The target is a dinitrogenase iron-molybdenum cofactor biosynthesis domain-containing protein from an unclassified Bacteroides.

Target sequence, possibly a single domain: MKKIAIPMANRDVCDHFEEFQYFLIYDFENPACIREVIKYPPYPEIEKIPAWLIDNGVTDIIARGIDYHLVKKLNHSKIHVFVGAKKKNPEFLVMDFLNKNLETDEQMCY

Starting nanobody, numbered sequentially like the target: DVQLQASGGGSVQAGGSLRLSCVASQNILIFEIMGWYRQVPGSQRERVALIGGAIMIYAGSVEGRFTISRDNAKNSIYLQMNNLKPEDSAVYYCRAVRGREYWGQGTQVTVSS

This is the structural model for those sequences.
Amino acid sequence: MKKIAIPMANRDVCDHFEEFQYFLIYDFENPACIREVIKYPPYPEIEKIPAWLIDNGVTDIIARGIDYHLVKKLNHSKIHVFVGAKKKNPEFLVMDFLNKNLETDEQMCY
Amino acid sequence: DVQLQASGGGSVQAGGSLRLSCVASQNILIFEIMGWYRQVPGSQRERVALIGGAIMIYAGSVEGRFTISRDNAKNSIYLQMNNLKPEDSAVYYCRAVRGREYWGQGTQVTVSS
């Protein structure tokens, strides 16, 4: 079962992952009927975020810019990261993912 | 230009049901996504339920109680709201997106305990 997290700031998808204020988590228990939940990490420290995402059952992340070493840490925890997504409202990114049209850009990994 | 007309709001007791309707002035198949948002005074609008293609997305606070649907022949989307709670009280707005977004007028839902 897939659970997608999108890092958010000021109601937009973060330009850089570490700027998150909260995450939108999309639960695909029913592929045609998706649950959207807002989750605020209890800690601001970026190094604690992978464990927190694992605890929330996250399997995938849609992000724009993200640190290379953070991607490696997430991948080690079996969380797949879609890097370099377009700047869109999160519901469209989720739709792109489900329609297998999600564009990525590896150059936004730093 | 796209016009959206929302209706079906009203007052109900907790545990009751309401069905909201949103009629578009154009064929709703042109929209990438449509949906319902709600707003309590002093707060920002929040997503309630969205429909795009065969996919529906619900806020966790309404999942299992609300159902979004669409009738292409009537150029309409609906929100069936069951087991209503006082915290569901808000002005409900319909939204449609095709390149830009279009918003309907709000319809008030009031749920008393």
């Amino acid at each position: 079962m897939k659970k997608i997290a999108i890092p958010m700031a000021n109601r937009d998808v973060c330009d850089h992952f570490e700027e998150f204020q909260y995450f939108l988590i999309y639960d695909f228990e029913n592929p045609a009927c998706i649950r959207e939940v807002i989750k605020y990490p209890p800690y601001p420290e970026i190094e604690k975020i992978p464990a927190w995402l694992i605890d929330n059952g996250v399997t995938d992340i849609i992000a724009r810019g993200i640190d290379y070493h953070l991607v490696k840490k997430l991948n080690h925890s079996k969380i797949h990261v879609f890097v370099g997504a377009k700047k869109k409202n999160p519901e469209f990114l989720v739709m792109d993912f489900l329609n297998k049209n999600l564009e990525t850009d590896e150059q936004m990994c730093y | 230009d796209v016009q959206l007309q929302a209706s079906g709001g009203g007052s109900v007791q907790a545990g009751g049901s309401l069905r909201l309707s949103c009629v578009a002035s154009q064929n709703i198949l042109i929209f990438e996504i449509m949906g319902w948002y709600r707003q309590v005074p002093g707060s920002q609008r929040e997503r309630v339920a969205l429909i795009g293609g065969a996919i529906m997305i619900y806020a966790g606070s309404v999942e299992g109680r609300f159902t979004i649907s669409r009738d292409n022949a009537k150029n309409s989307i609906y929100l069936q709201m069951n087991n209503l709670k006082p915290e569901d009280s808000a002005v409900y707005y319909c939204r449609a997106v095709r390149g830009r977004e279009y918003w309907g007028q709000g319809t008030q839902v009031t749920v008393s305990s």

None of these binders has been made or tested, and all structures and binding effects are computed predictions.

Tell me if G52I compromises predicted binding. Yes, severely. The binder's Gly52, in CDR2, only grazes Met95 on a target helix, and with isoleucine there the model finds no reliable binding pose. A branched side chain may not fit among its present neighbors, though the contacts cannot confirm this. The starting design remains the current lead.

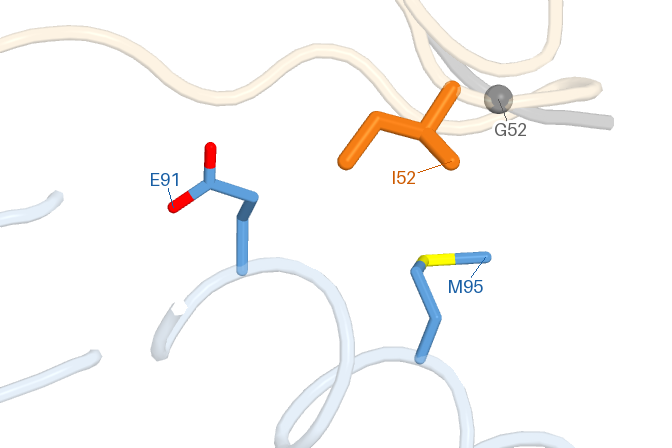
G52I near the target's Glu91 and Met95, with the old side chain in gray, the new one in orange and target residues in blue. In every panel, a dashed line is a polar contact in that particular model; the discussion ignores those that don't recur across predictions.

True or false: the I55Y mutant would outperform the current lead in predicted binding. False, the two would roughly tie. Ile55, in the binder's CDR2, lies against a hydrophobic patch formed by the target's Ile34, Met95 and Leu98. Tyrosine covers the same patch and also reaches the target's Pro31. There seems to be room for a ring but little reward for it, and Ile55 stays.

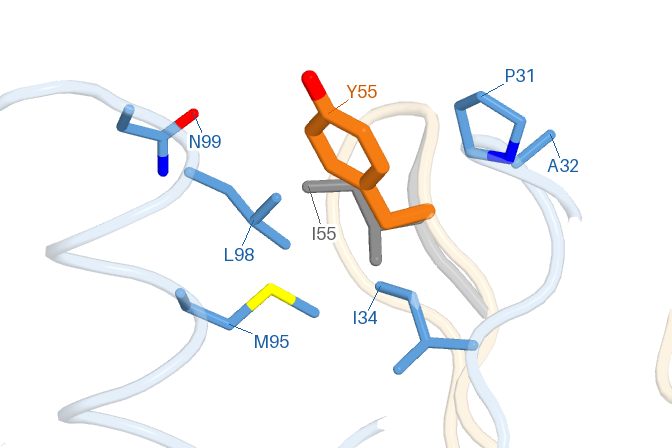
I55Y among the target's Pro31, Ile34, Met95 and Leu98.

Is predicted binding to the target diminished in the I55E mutant? Yes, greatly. The binder's Ile55 rests on the target's Ile34, Met95 and Leu98, whereas glutamate leaves no convincing complex. The likely reason is the cost of stripping water from a charged group on a nonpolar patch that offers it no partner. The edit is dropped.

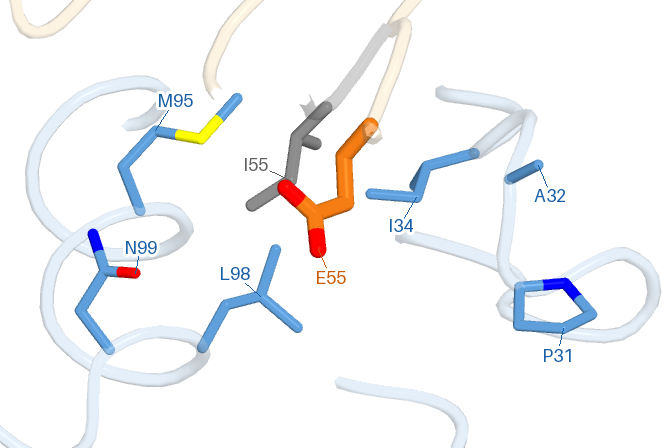
I55E beside the target's Ile34, Met95 and Leu98.

Briefly: G52S+R95I and predicted binding? The pair impairs it badly, and no dependable pose emerges. Serine adds a polar side chain where the binder's Gly52 skims the target's Met95. Isoleucine removes the salt bridge from Arg95, in the binder's CDR3, to the target's Glu91. Either could be responsible, and neither is kept.

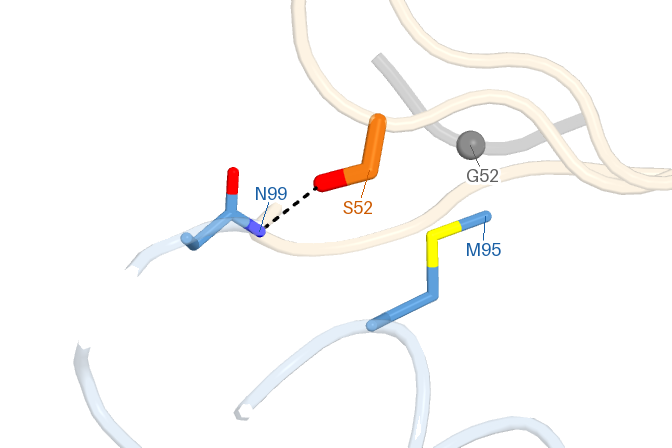
The G52S edit near the target's Met95 and Asn99.

Tell me if M56N+R95N compromises predicted binding. Yes, binding is compromised, and the pair is set aside. Met56, in the binder's CDR2, forms backbone hydrogen bonds with the target's Ala32 and Ile34, but Asn56 keeps only the link to Ile34. The binder's Asn95, short and neutral, gives up the salt bridge to Glu91 and finds no lasting partner. In CDR1, Glu32 also loses the target's Phe92, and Ile33 loses Glu91. The weakened hold on the helix may matter, but the edits cannot be judged separately.

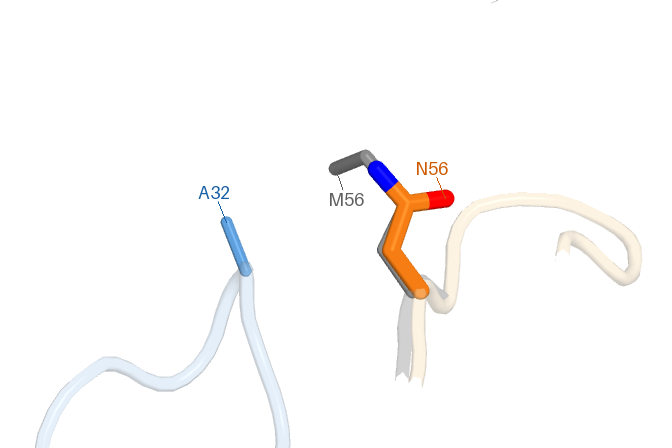
The M56N edit next to the target's Ala32.

True or false: the I55V mutant would beat the current lead in predicted binding. False, they would finish about level. Valine touches the target's Ile34, Met95 and Leu98 just as isoleucine does. Taken with tyrosine and glutamate, this suggests that the binder's position 55 cares more about hydrophobic character than exact size. The current lead is unchanged.

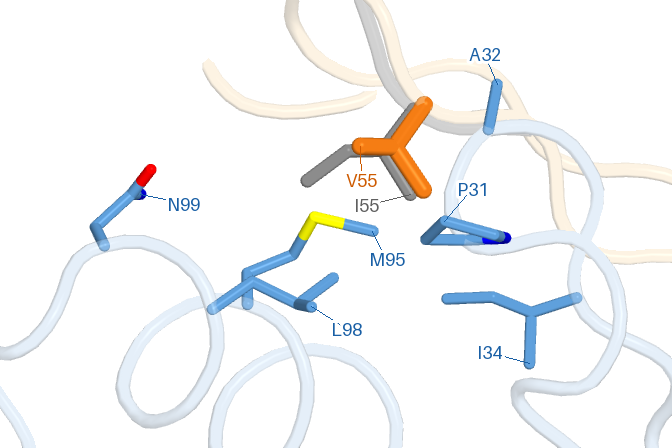
I55V with the target's Ile34, Met95 and Leu98.

Is modelled binding diminished in the M56W mutant? Yes, sharply. The binder's Met56 holds the target's Ala32 and Ile34 through its backbone, and with tryptophan no trustworthy pose remains. A bulky indole may disturb the close approach that backbone pairing requires, although there are no new contacts to show it. Tryptophan is not carried forward.

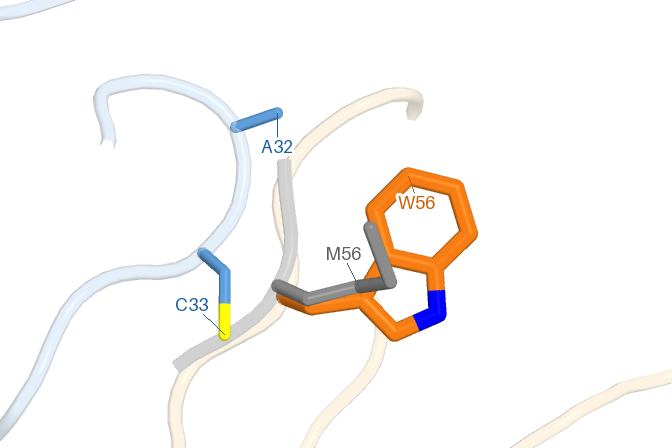
M56W beside the target's Ala32 and Cys33.

Briefly: I33W and predicted binding? It impairs it. Ile33, in the binder's CDR1, sits against Glu91, Phe92 and Met95 on the target helix, and tryptophan meets the same residues. The contacts therefore do not explain the loss, though the large ring may fit the surface less comfortably. The current lead keeps Ile33.

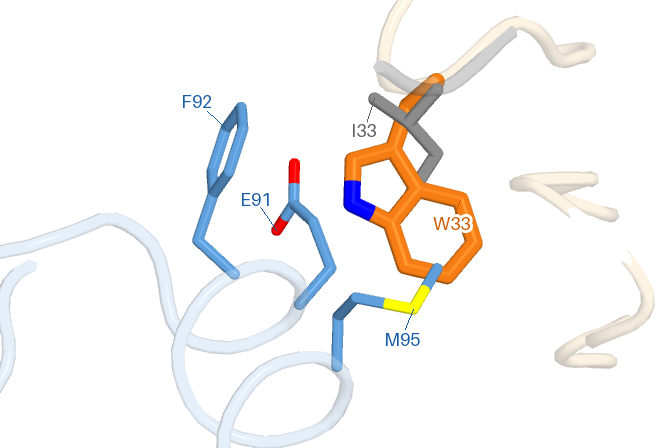
I33W against the target's Glu91, Phe92 and Met95.

Tell me if M56P compromises predicted binding. It doesn't; it strengthens it, and this mutant becomes the current lead. Proline has no amide hydrogen to donate, and the backbone bond to the target's Ala32 disappears. The bond to Ile34 survives, however, and the ring settles against the target's Cys33. The binder's Ile55 also shifts from Met95 and Leu98 toward Ala32 and Cys33. Proline restricts the backbone, so it plausibly holds CDR2 in a shape suited to pairing with the target's strand.

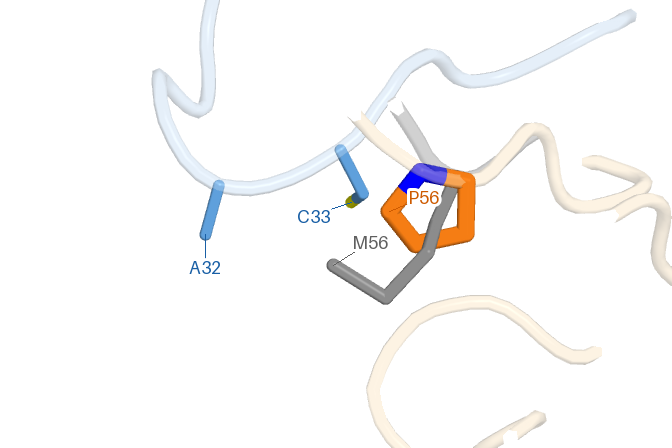
M56P next to the target's Ala32 and Cys33.

True or false: the Y58D+R95V mutant would outperform the current lead in predicted binding. False, it would fall far behind, with no credible pose. Tyr58, in the binder's CDR2, leans on the target's Cys33 while its backbone pairs with Ile34 and Glu36. Aspartate removes the ring and brings negative charge near an acidic stretch, and valine abolishes the binder's Arg95 salt bridge to Glu91. Both are plausible liabilities, and both are discarded.

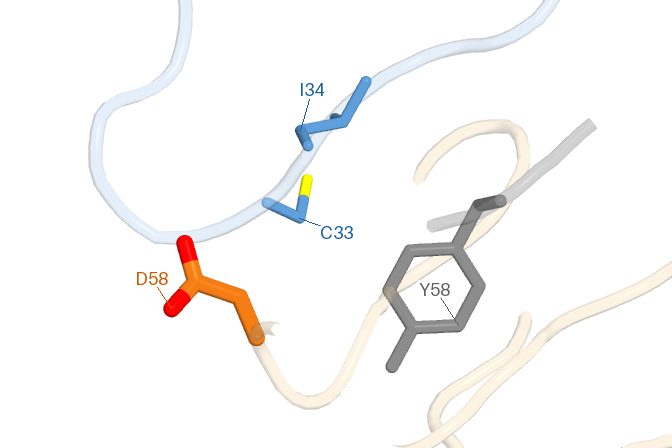
The Y58D edit, with the mutant laid onto the earlier design's pose, near the target's Cys33 and Ile34.

Is predicted binding diminished in the Y58S+V97I mutant? Yes, drastically, and the model cannot place the binder with confidence. Serine removes the Tyr58 ring from the target's Cys33, while isoleucine enlarges Val97, the binder's CDR3 contact with the target's Phe92. A second collapse involving position 58 hints that its ring matters, but each comes with another edit. The current lead stands.

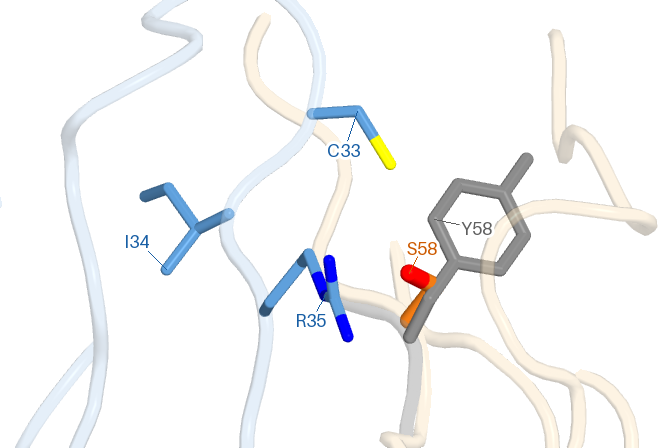
The Y58S edit beside the target's Cys33, Ile34 and Arg35.

Briefly: E32I and predicted binding? It weakens it. In the current lead, Glu32 of CDR1 only brushes the target's Phe92 and Met95, whereas isoleucine makes real contact with Phe92. That looks favorable, so the contacts leave the result unexplained. Perhaps a position at the rim is better served by a side chain that stays comfortable in water. Glu32 is retained.

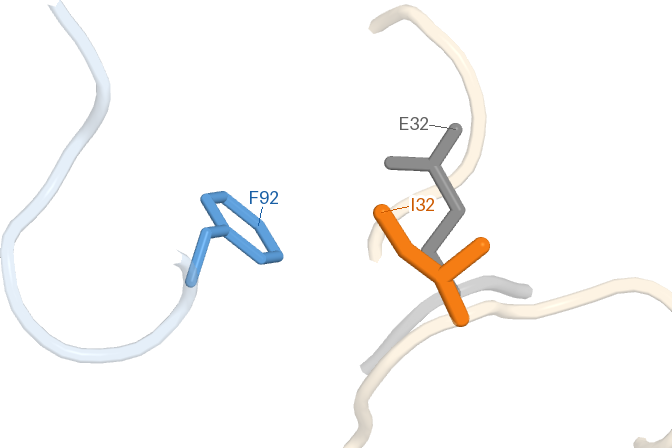
E32I near the target's Phe92.

Tell me if P56T compromises predicted binding. Yes, it does. The binder's Thr56 keeps the backbone pairing with the target's Ile34 and adds a hydrogen bond to the backbone of Ala32, but loses proline's contact with Cys33. The binder's Ile55 swings back from Ala32 and Cys33 to Met95 and Leu98. Proline's rigidity and fit appear to be worth more than a bond to Ala32, so Pro56 stays.

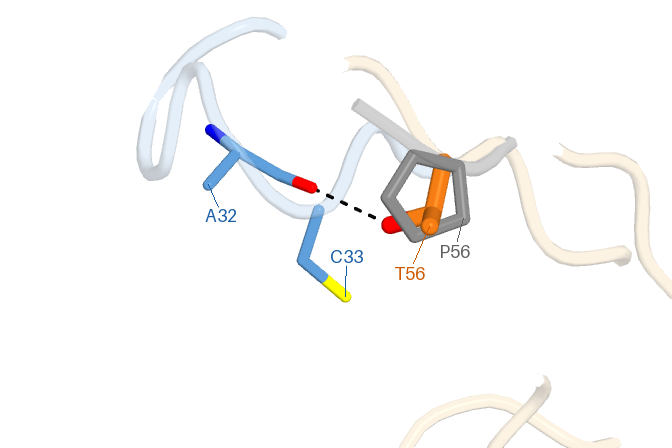
P56T beside the target's Ala32 and Cys33.

True or false: the I33L+G52I mutant would outperform the current lead in predicted binding. True, it would, and both edits are carried forward. The binder's Leu33 keeps contact with the target's Glu91 but releases Phe92 and Met95, while Ile52 covers Met95 and Leu98, which glycine scarcely approached.

Elsewhere on the binder, Glu32 gains Met95, and in the framework Tyr37 hydrogen-bonds to Glu91 and Arg47 presses against Glu36. The binder's Leu50 lets go of Glu91, and Ile55 leaves Ala32 and Cys33. Since G52I alone was very damaging in the starting design, its effect evidently depends on context. Leu33 may make room for it, Pro56 may reposition the loop, or both may contribute.

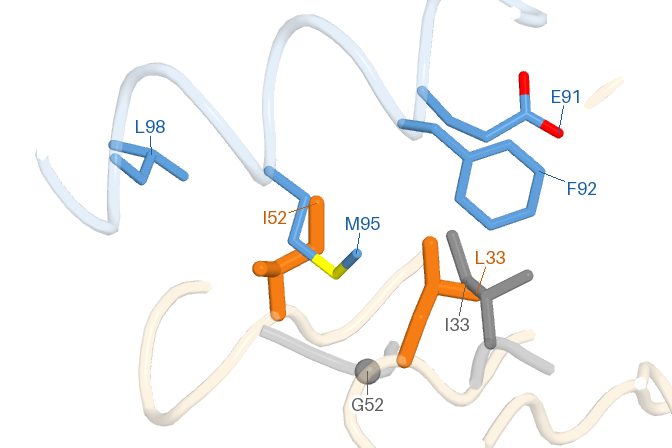
I33L+G52I against the target's Glu91, Phe92, Met95 and Leu98.

Is predicted binding diminished in the L33I+I52S mutant? Yes, heavily, with no reliable pose left, and the current lead is kept. The binder's Leu33, which touches the target's Glu91, reverts to isoleucine, and a small polar serine replaces the Ile52 that covers Met95 and Leu98. This mutant differs from the previous lead only in having serine for glycine at position 52. That points to serine, whose hydroxyl probably suits this hydrophobic spot poorly.

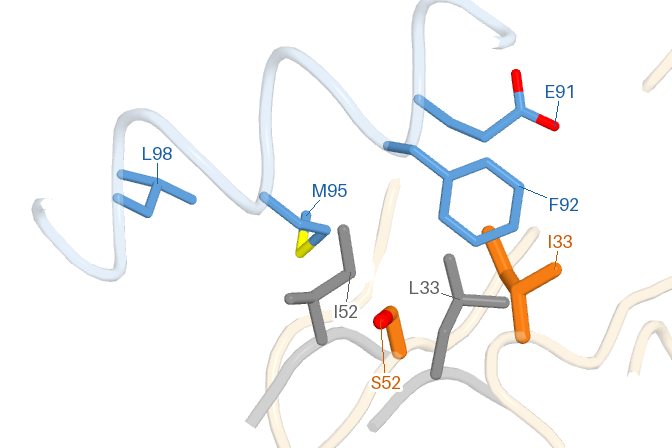
L33I+I52S near the target's Glu91, Phe92, Met95 and Leu98.

Briefly: V97I and predicted binding? It lowers it, so the edit is not adopted. Valine and isoleucine at the binder's position 97 both touch the target's Phe92, and the contacts reveal no cause. Extra aliphatic bulk apparently does not improve the fit against this ring.

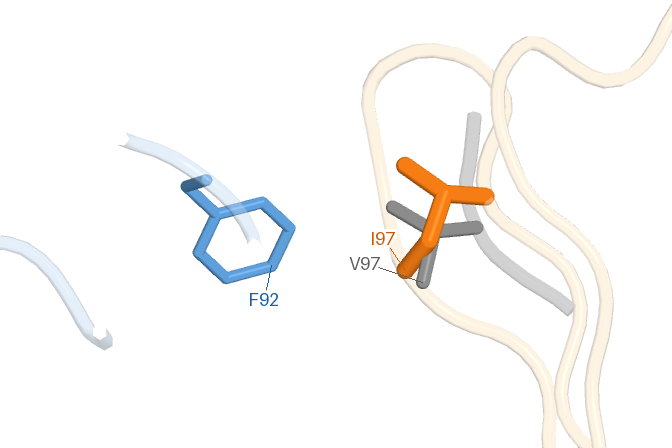
V97I against the target's Phe92.

Tell me if I57H compromises predicted binding. Yes, profoundly. Ile57, in the binder's CDR2, nestles against Tyr26 and Ile34 on the target's strands, and histidine yields no convincing complex. A flat, polar ring is probably a poor substitute for a branched hydrocarbon in this nonpolar niche. Ile57 remains.

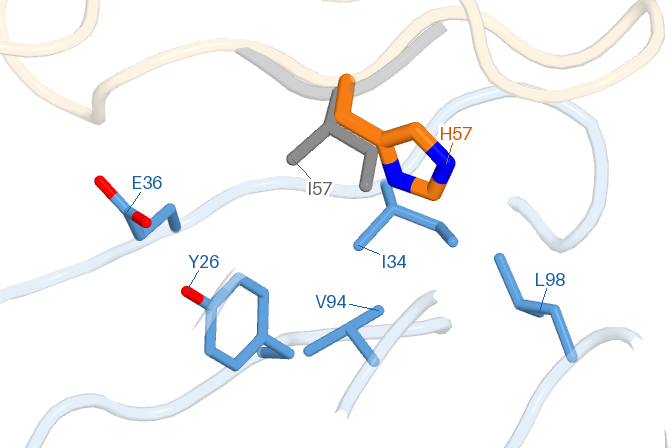
I57H, with the mutant laid onto the earlier design's pose, among the target's Tyr26, Ile34, Glu36, Val94 and Leu98.

True or false: the V97H mutant would outperform the current lead in predicted binding. True, it would, and it becomes the current lead. Like valine, the binder's His97 touches the target's Phe92. The binder's Leu50 regains Glu91, while Tyr37 loses its hydrogen bond to Glu91 and Arg47 loses its close packing with Glu36, though not its salt bridge. Histidine's ring may meet Phe92 more favorably than valine or isoleucine can, but the contacts do not establish that.

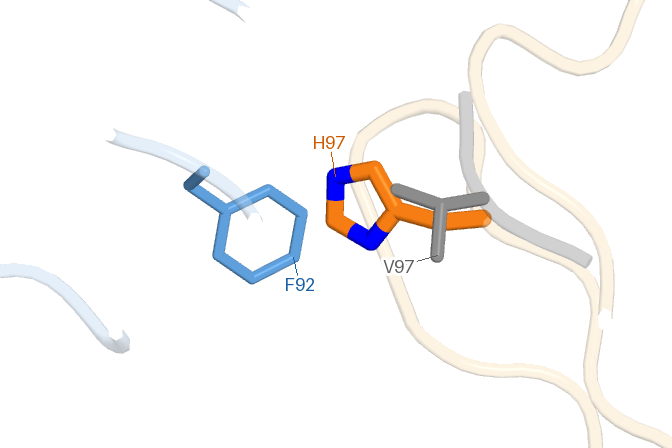
V97H against the target's Phe92.

The best design overall carries I33L+G52I+M56P+V97H. Its modelled interface is confident, and it is predicted to bind far better than the starting nanobody.

Final sequence: DVQLQASGGGSVQAGGSLRLSCVASQNILIFELMGWYRQVPGSQRERVALIIGAIPIYAGSVEGRFTISRDNAKNSIYLQMNNLKPEDSAVYYCRAHRGREYWGQGTQVTVSS

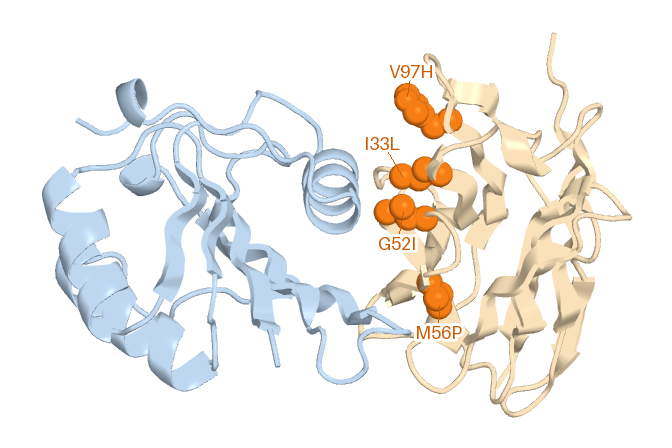
The whole final complex, with the target in pale blue, the binder in pale orange and side chains that differ from the start as orange spheres.

The predictions favor a binder whose CDR2 runs alongside the target's strand, with the backbones of Pro56, Tyr58 and framework Gly60 pairing with the target's Ile34 and Glu36. Proline is the best residue tried at position 56, and it and Tyr58 both rest on the target's Cys33. Hydrophobic side chains support this pairing: the binder's Ile57 meets Tyr26 and Ile34, and Ile55 meets Ile34. Valine and tyrosine are also tolerated at position 55 in the starting design.

On the target's helix, the predictions favor the binder's Ile52 over Met95 and Leu98, though only in the company of Leu33 and Pro56, and His97 against Phe92. The binder's Arg47 forms salt bridges with the target's Glu36 and Glu91, and Arg95 with Glu91. Every mutant lacking Arg95 fares worse, although, like Tyr58, it is never edited alone. The framework's Gln44 and Arg45 hold the target's Arg11, and Glu63 touches Arg35, but their importance is untested.

The predictions argue against serine at binder position 52, negative charge at 55, histidine at 57, tryptophan at 33 or 56, and isoleucine at 32 or 97. They favor a shaped backbone and well-matched side chains over added bulk or additional contacts alone.